# Nanobody replacements at a CVNH domain interface

A helical leucine is the hub of this site, met by all three CDR loops and the framework of the starting nanobody. The target is a CVNH domain protein from Ceratobasidium sp. AG-Ba.

Target: MSFSRNSRNIHLEGDATLVAECERAGGRGFANSTLNLNTCLGNIDGSFKWGQTDYSLTALNVRLEGTVLKARLQRAESAAEFKESQVNLDDHIENHNGQLRYTP

Starting nanobody: QVQLQESGGGLVQPGGSLRLSCIASGRTFSLYAMGWFRQVPGKERTFVSGINLDTGNAYYVNSVKGRFTISRDRAKNTVYLQMNSLKPEDTAVYYCAAKPRNGQYDYWGQGTQVTVSS

Predicted structure:
């Protein structure tokens, strides 16, 4: 289940920490939760890649617009080039009983 | 609040090796990553390699992959770049850079010249 459906105050702290208030199972209120996106997102030749790590190591201008993470990602094939790229965090981030979780 | 000091540059023949070192001092606990960039006259500074200081996970641009190895010594707050099989196109000023957890590559050393000449 996509985390945005039952989470609020969704934002990014720094370049990689997803923060949200996530609803607990059974409607038992909200929990503050964080997820370090560097543990589940990488940069492969200028594109975000789920299941890889450390996208922010080679990223510029990282921001979150709604659930869409945007950045300029360093290209591997051309060290002087960056690619404007984005990924929707709802694609692989879920709210599991008040906790943000990456699901492959 | 973070100072970076490079060393290890020099003149080397094609096919040779050099090891660059970068010592970080100051508020090093705030750093997420350190890396190496290089610059030739008249061109932009470009990324070479970087390392996550907590995990040791490393990233390389394709032109140096297999020839260069980045590593870190957490106890000494030092990052190394082992450069093997050096080519004339590797000639550049190499800069150490550091990225705080909540920022960009904000800290830079003074640079060290690497020259690969036939």
């Amino acid at each position: 289940m996509s985390f945005s459906r039952n989470s609020r105050n969704i934002h990014l702290e720094g370049d990689a920490t997803l923060v949200a208030e996530c609803e607990r199972a059974g409607g038992r209120g909200f929990a503050n939760s964080t997820l370090n996106l560097n543990t589940c997102l990488g940069n492969i030749d200028g594109s975000f890649k789920w299941g890889q790590t450390d996208y922010s190591l080679t990223a510029l201008n990282v921001r979150l617009e709604g659930t869409v993470l945007k950045a300029r990602l360093q290209r591997a094939e051309s060290a002087a080039e960056f690619k404007e790229s984005q990924v929707n965090l709802d694609d692989h981030i879920e709210n599991h009983n008040g906790q943000l979780r990456y699901t492959p | 609040q973070v100072q970076l000091q490079e060393s290890g540059g020099g003149l080397v023949q094609p096919g040779g090796s050099l090891r660059l070192s970068c010592i970080a001092s100051g508020r090093t606990f705030s750093l997420y990553a350190m890396g190496w960039f290089r610059q030739v006259p008249g061109k932009e500074r470009t990324f070479v390699s970087g390392i996550n200081l907590d995990t040791g996970n490393a990233y390389y641009v394709n032109s140096v992959k297999g020839r260069f190895t980045i590593s870190r010594d957490r106890a000494k707050n030092t990052v190394y770049l082992q450069m093997n099989s050096l080519k004339p196109e590797d000639t550049a000023v190499y800069y150490c850079a550091a990225k705080p957890r909540n920022g960009q590559y904000d800290y830079w050393g003074q640079g060290t010249q690497v020259t690969v000449s036939s």

Every structure and outcome here is computed, and none comes from an assay. Numbering is sequential along each chain, not by an antibody scheme, and residues belong to the binder unless marked as the target's.

Tyr32, Phe47 and Tyr59 gather around target Leu57, and Tyr105 hydrogen-bonds to its backbone. Asn52 hydrogen-bonds to target Asp54, while Lys99 forms a salt bridge with target Asp15. Each candidate is made from, and compared with, the best design so far, called the parent sequence.

## Gly50 to Lys and Ile51 to Val

On this prediction, these CDR2 replacements make binding far weaker. Both original residues only graze target Leu57, and the candidate cannot be placed reliably. A long, charged lysine may fit poorly beside the leucine, though its effect is not isolated.

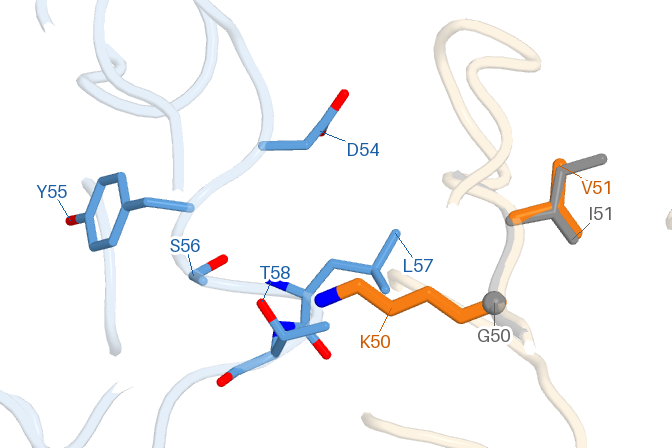
Gly50 to Lys and Ile51 to Val near target Leu57, with old side chains gray, new ones orange and target residues blue. Throughout, dashed lines are the polar contacts of just the one model drawn; the text follows the consensus of the predictions, so the two can differ.

## Asn57 to Gly and Lys99 to Trp

Against the parent sequence, this pair is predicted to be far weaker. CDR2's Asn57 only brushes the target, but CDR3's Lys99 pairs with target Asp15, a salt bridge tryptophan cannot make. That loss may explain why no dependable complex emerges.

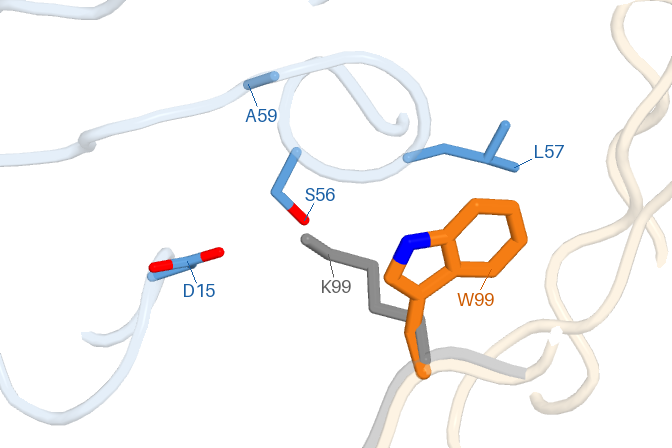
Lys99 to Trp near target Asp15 and Ser56.

## Tyr59 to Phe and Asn102 to Gln

After these replacements, the binder shows a predicted gain in affinity and becomes the parent sequence. Without its hydroxyl, the CDR2 ring at 59 moves from target Leu57 to target Thr58, Gln74 and Ala76. In CDR3, the longer Gln102 rests against target Gly14, which asparagine hardly reaches. Either change could be responsible.

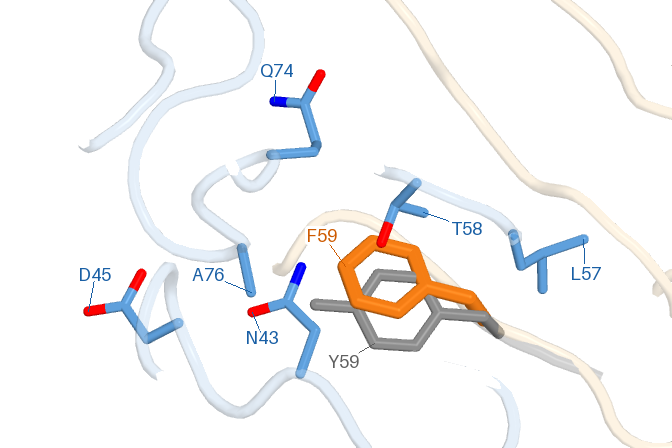
Tyr59 to Phe near target Leu57, Thr58, Gln74 and Ala76.

## Tyr32 to Pro and Ile51 to Phe

This candidate is modelled as a far worse binder than the parent sequence. Proline in CDR1 gives up tyrosine's hydrogen bonds to target Asn38 and Asp54 and its contact with target Leu57. Phe51 stays marginal to the interface, while Phe59 leaves target Gln74 and Ala76. The larger residue at 51 may disturb CDR2.

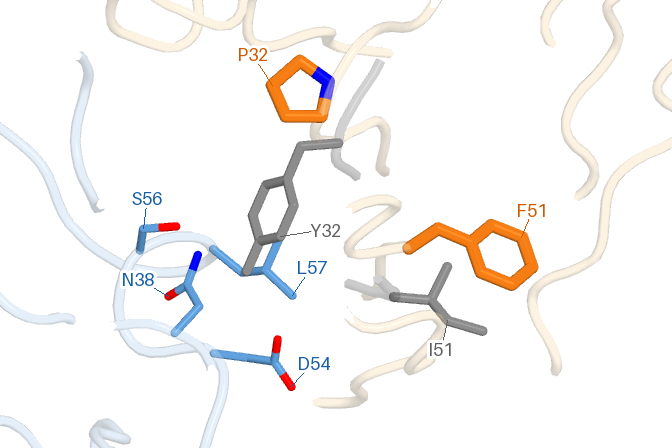
Tyr32 to Pro and Ile51 to Phe near target Asn38, Asp54 and Leu57.

## Tyr32 to Met and Phe59 to Trp

Benchmarked against the parent sequence, this pair ranks lower for predicted binding. Methionine loses tyrosine's hydrogen bonds, and Asn52 no longer lies snugly against target Asp54. Trp59 keeps phenylalanine's partners. Gains elsewhere, including a salt bridge from Glu44 to target Arg72, apparently do not compensate.

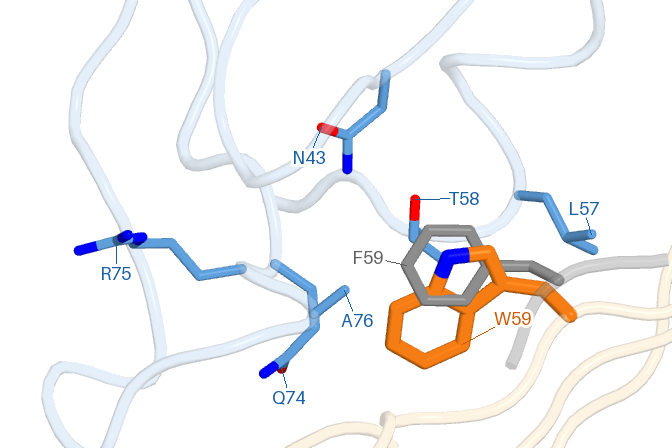
Phe59 to Trp near target Thr58, Gln74 and Ala76.

## Phe59 to Tyr and Lys99 to Arg

On this prediction, these replacements weaken binding. Tyr59 swaps phenylalanine's contacts for others, including hydrogen bonds to target Thr53 and Asp54. Arg99 keeps the salt bridge and adds bonds to the backbone of target Ser56 and Ala59. These favorable-looking contacts do not explain the loss.

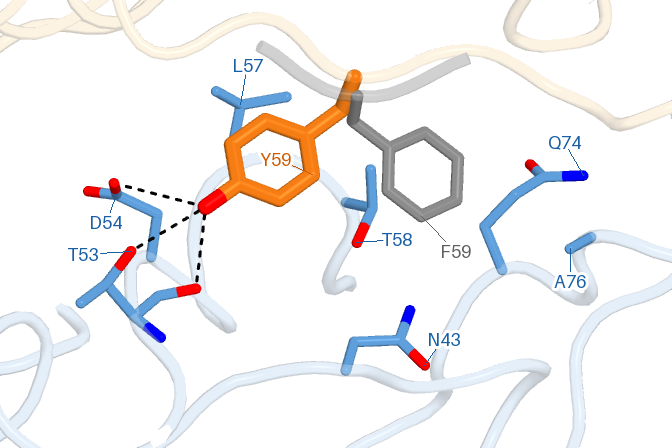
Phe59 to Tyr near target Thr53, Asp54 and Leu57.

## Asn52 to Gln and Gln102 to Asp

Versus the parent sequence, this pair computes as far weaker, with no trustworthy binding geometry. Glutamine may be too long to keep Asn52's hydrogen bond from CDR2 to target Asp54. Aspartate puts negative charge where Gln102 meets target Gly14, and may be repelled by target Asp15.

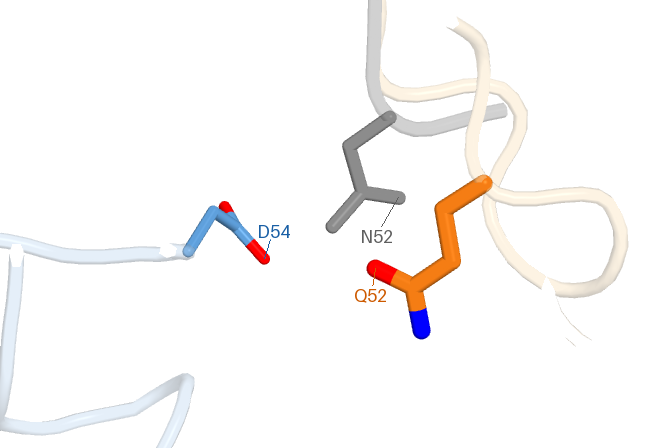
Asn52 to Gln near target Asp54.

## Tyr32 to His and Gly103 to Asp

After these replacements, expected affinity drops sharply and the binder's placement is uncertain. Histidine may not reproduce tyrosine's bonds to target Asn38 and Asp54. Gly103 in CDR3 skims target Asp15, so aspartate there could bring both crowding and repulsion.

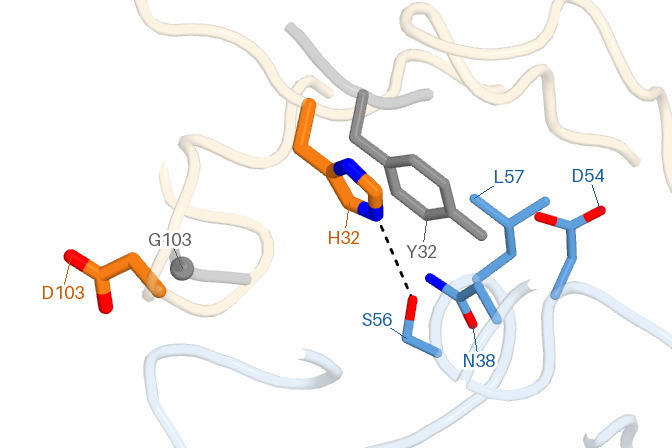
Tyr32 to His and Gly103 to Asp, with target Asn38, Asp54 and Leu57.

## Asn57 to Thr and Tyr105 to Ile

This candidate is predicted to be a far worse binder, without a convincing docked structure. In the parent sequence, Asn57 hydrogen-bonds to target Thr53 and Asp54, and CDR3's Tyr105 to the backbone of target Leu57. Threonine may lack the reach, and isoleucine's side chain cannot hydrogen-bond.

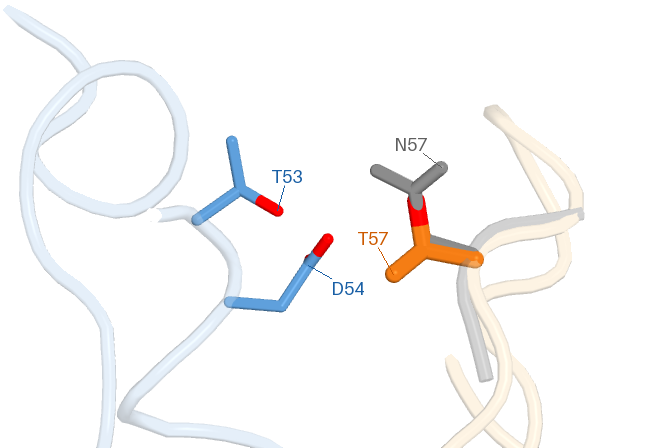
Asn57 to Thr near target Thr53 and Asp54.

## Tyr32 to Pro and Gly50 to Phe

Benchmarked against the parent sequence, this pair ranks higher for predicted binding and is carried forward. Pro32 makes no lasting target contact, so tyrosine's hydrogen bonds are dispensable here, and Phe50, like glycine, only grazes target Leu57.

The gains appear elsewhere. Ala33 and Asn52 close onto target Leu57, and Phe47 forms a backbone-to-backbone hydrogen bond with target Ala79, although Phe59 leaves target Thr58, Gln74 and Ala76. The benefit is probably an indirect reseating of the binder. Since Pro32 fares far worse alongside Phe51, its companion replacement matters.

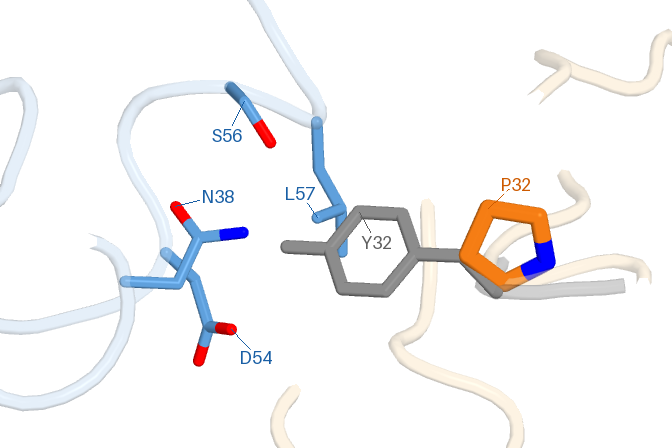
Tyr32 to Pro near target Asn38, Asp54 and Leu57.

## Phe59 to Gly and Gly103 to Pro

On this prediction, these replacements make binding far weaker than the new parent sequence's, leaving the complex unresolved. Glycine removes a ring that now rests on target Asp54. Proline lacks an amide hydrogen, which probably costs Gly103's backbone bond to target Asp15.

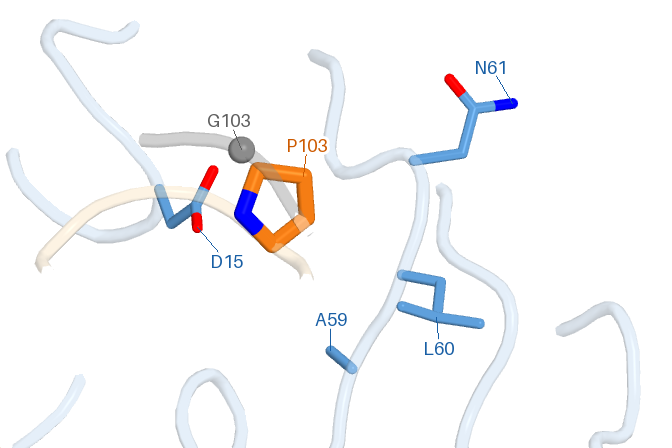
Gly103 to Pro near target Asp15 and Leu60.

## Gly103 to Pro and Tyr105 to Arg

Against the parent sequence, this pair is modelled as far weaker and cannot be positioned with confidence. Proline again threatens the bond to target Asp15. Flexible, charged arginine may be a poor substitute for a tyrosine that bonds to target Leu57 and leans on target Leu60.

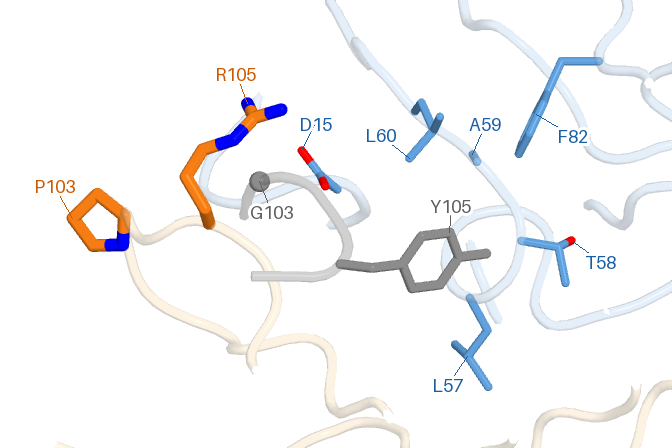
Gly103 to Pro and Tyr105 to Arg near target Asp15, Leu57 and Leu60.

## Asn57 to His and Tyr105 to Gln

After these replacements, the binder shows a large predicted loss in affinity and no settled orientation. Both newcomers can hydrogen-bond, but histidine may miss asparagine's geometry at target Asp54, and glutamine has no ring to lay against target Leu60.

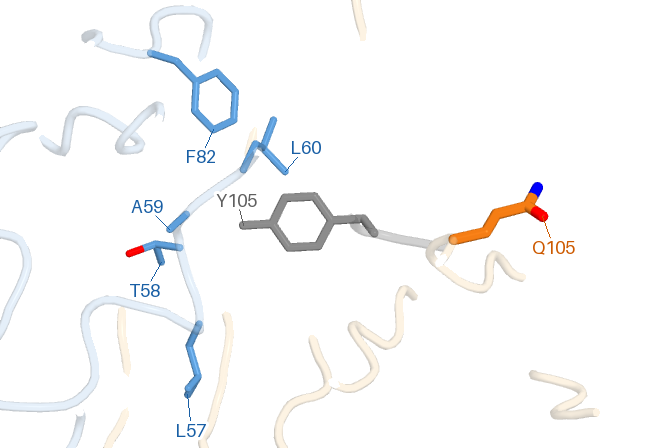
Tyr105 to Gln near target Leu57 and Leu60.

## Asn52 to Ser and Gly103 to Arg

This candidate computes as a far worse binder, with no reliable interface to inspect. Serine may be too short to span target Asp54 and Leu57 as Asn52 does. Arginine complements target Asp15 in charge, but may distort the backbone through which glycine binds it.

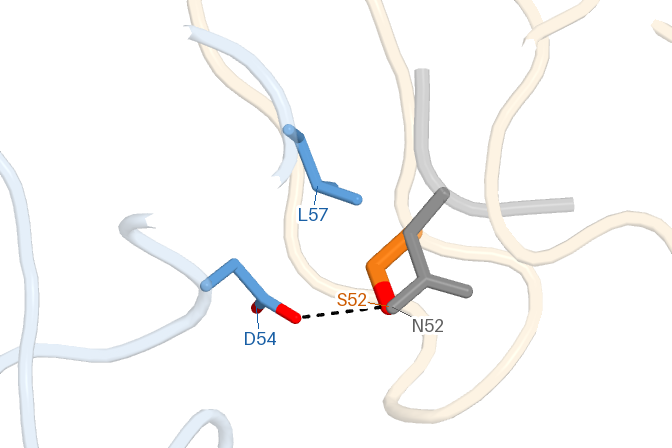
Asn52 to Ser near target Asp54 and Leu57.

## Asn57 to Asp and Phe59 to His

Benchmarked against the parent sequence, this pair ranks far lower for predicted binding. Asp57 turns a hydrogen bond with target Asp54 into a close approach of like charges, although His59 gains bonds to target Thr53 and Asp54. The binder shifts and makes new framework contacts, while Thr46 leaves target Ala79 and Ala80, and Phe47 leaves target Thr58. Repulsion is a plausible cause.

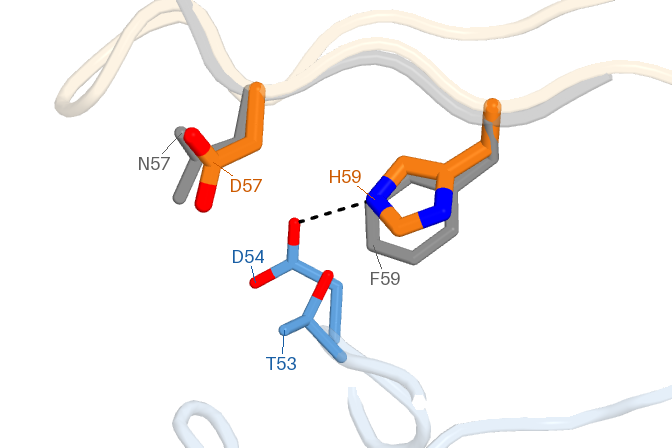
Asn57 to Asp and Phe59 to His near target Thr53 and Asp54.

## Lys99 to Tyr and Tyr105 to Arg

On this prediction, these replacements weaken binding greatly, and no credible complex forms. Tyrosine cannot keep lysine's salt bridge to target Asp15, and arginine removes the ring beside target Leu60. Positive charge at 105 apparently does not substitute for charge at 99.

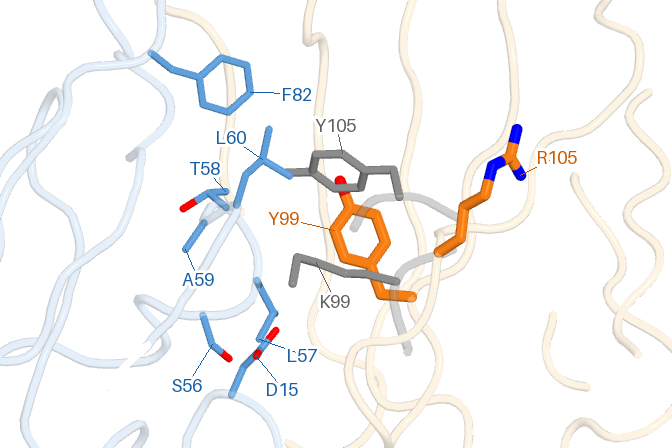
Lys99 to Tyr and Tyr105 to Arg near target Asp15, Leu57 and Leu60.

## Phe59 to Ile and Tyr105 to Ile

Versus the parent sequence, this pair is expected to be far weaker, and its docking is uncertain. Isoleucine is hydrophobic, but may not reproduce the flat rings against target Asp54 and Leu60. It also lacks Tyr105's hydroxyl for bonding to target Leu57.

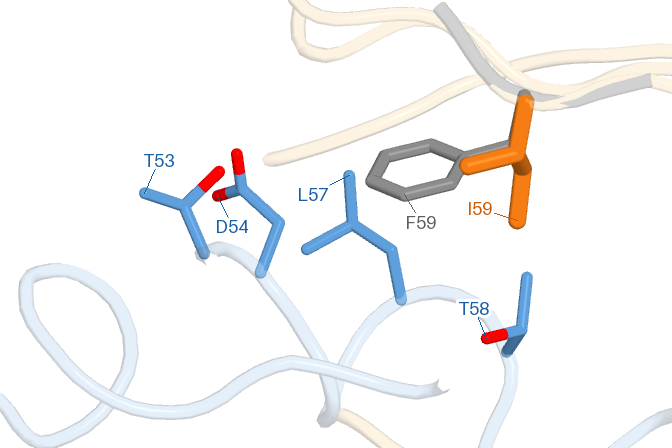
Phe59 to Ile near target Thr53 and Asp54.

## Asn57 to Lys and Phe59 to Lys

After these replacements, predicted affinity falls far below the parent sequence's, with no well-defined complex. Lysines might seem suited to target Asp54, but charge alone apparently cannot replace asparagine's hydrogen bond and phenylalanine's close fit there.

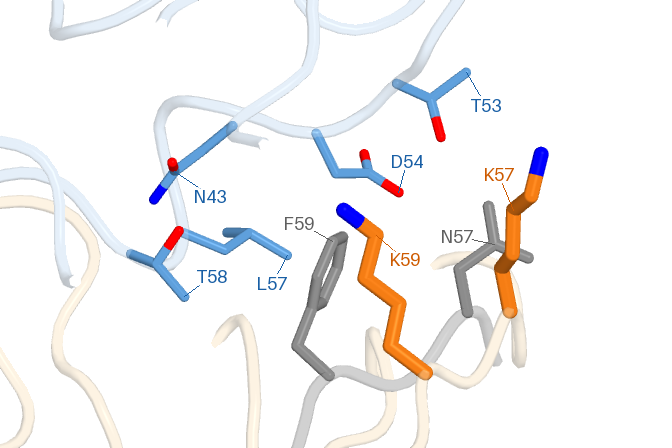
Asn57 to Lys and Phe59 to Lys near target Thr53 and Asp54.

## The resulting design

The best design carries Tyr32 to Pro, Gly50 to Phe, Tyr59 to Phe and Asn102 to Gln. It is predicted to bind far better than the start, with a confidently modelled interface.

Final nanobody: QVQLQESGGGLVQPGGSLRLSCIASGRTFSLPAMGWFRQVPGKERTFVSFINLDTGNAFYVNSVKGRFTISRDRAKNTVYLQMNSLKPEDTAVYYCAAKPRQGQYDYWGQGTQVTVSS

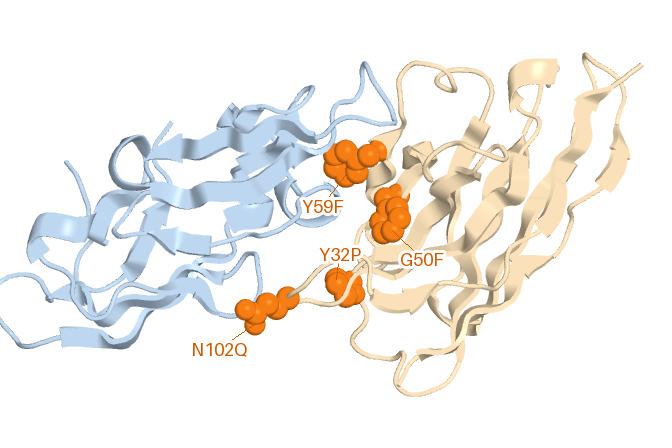
The final complex, with the target pale blue, the binder pale orange and side chains that differ from the start as orange spheres.

## What this target wants

The predictions favor a binder that surrounds target Leu57 and satisfies both nearby aspartates. Every candidate changes two positions, so individual preferences remain inferences.

In CDR3, they favor Lys99 for the salt bridge to target Asp15, Gly103 for a backbone bond to that residue, and neutral Gln102 alongside. Tyr105 supplies both a hydroxyl for the backbone of target Leu57 and a ring for target Leu60.

In CDR2, they favor the short, neutral amides of Asn52 and Asn57 at target Asp54, with Phe59 beside them. Pro32 and Phe50 are best kept together despite making little direct contact. Framework residues Thr46, Phe47, Val61 and Asn62 hold the target's stretch from Gln74 to Ala80, though alternatives there are untested.

The predictions argue against acidic side chains near either target aspartate, lysines added to CDR2, changing the length of residue 52, and giving up Lys99, Gly103 or the rings at 59 and 105.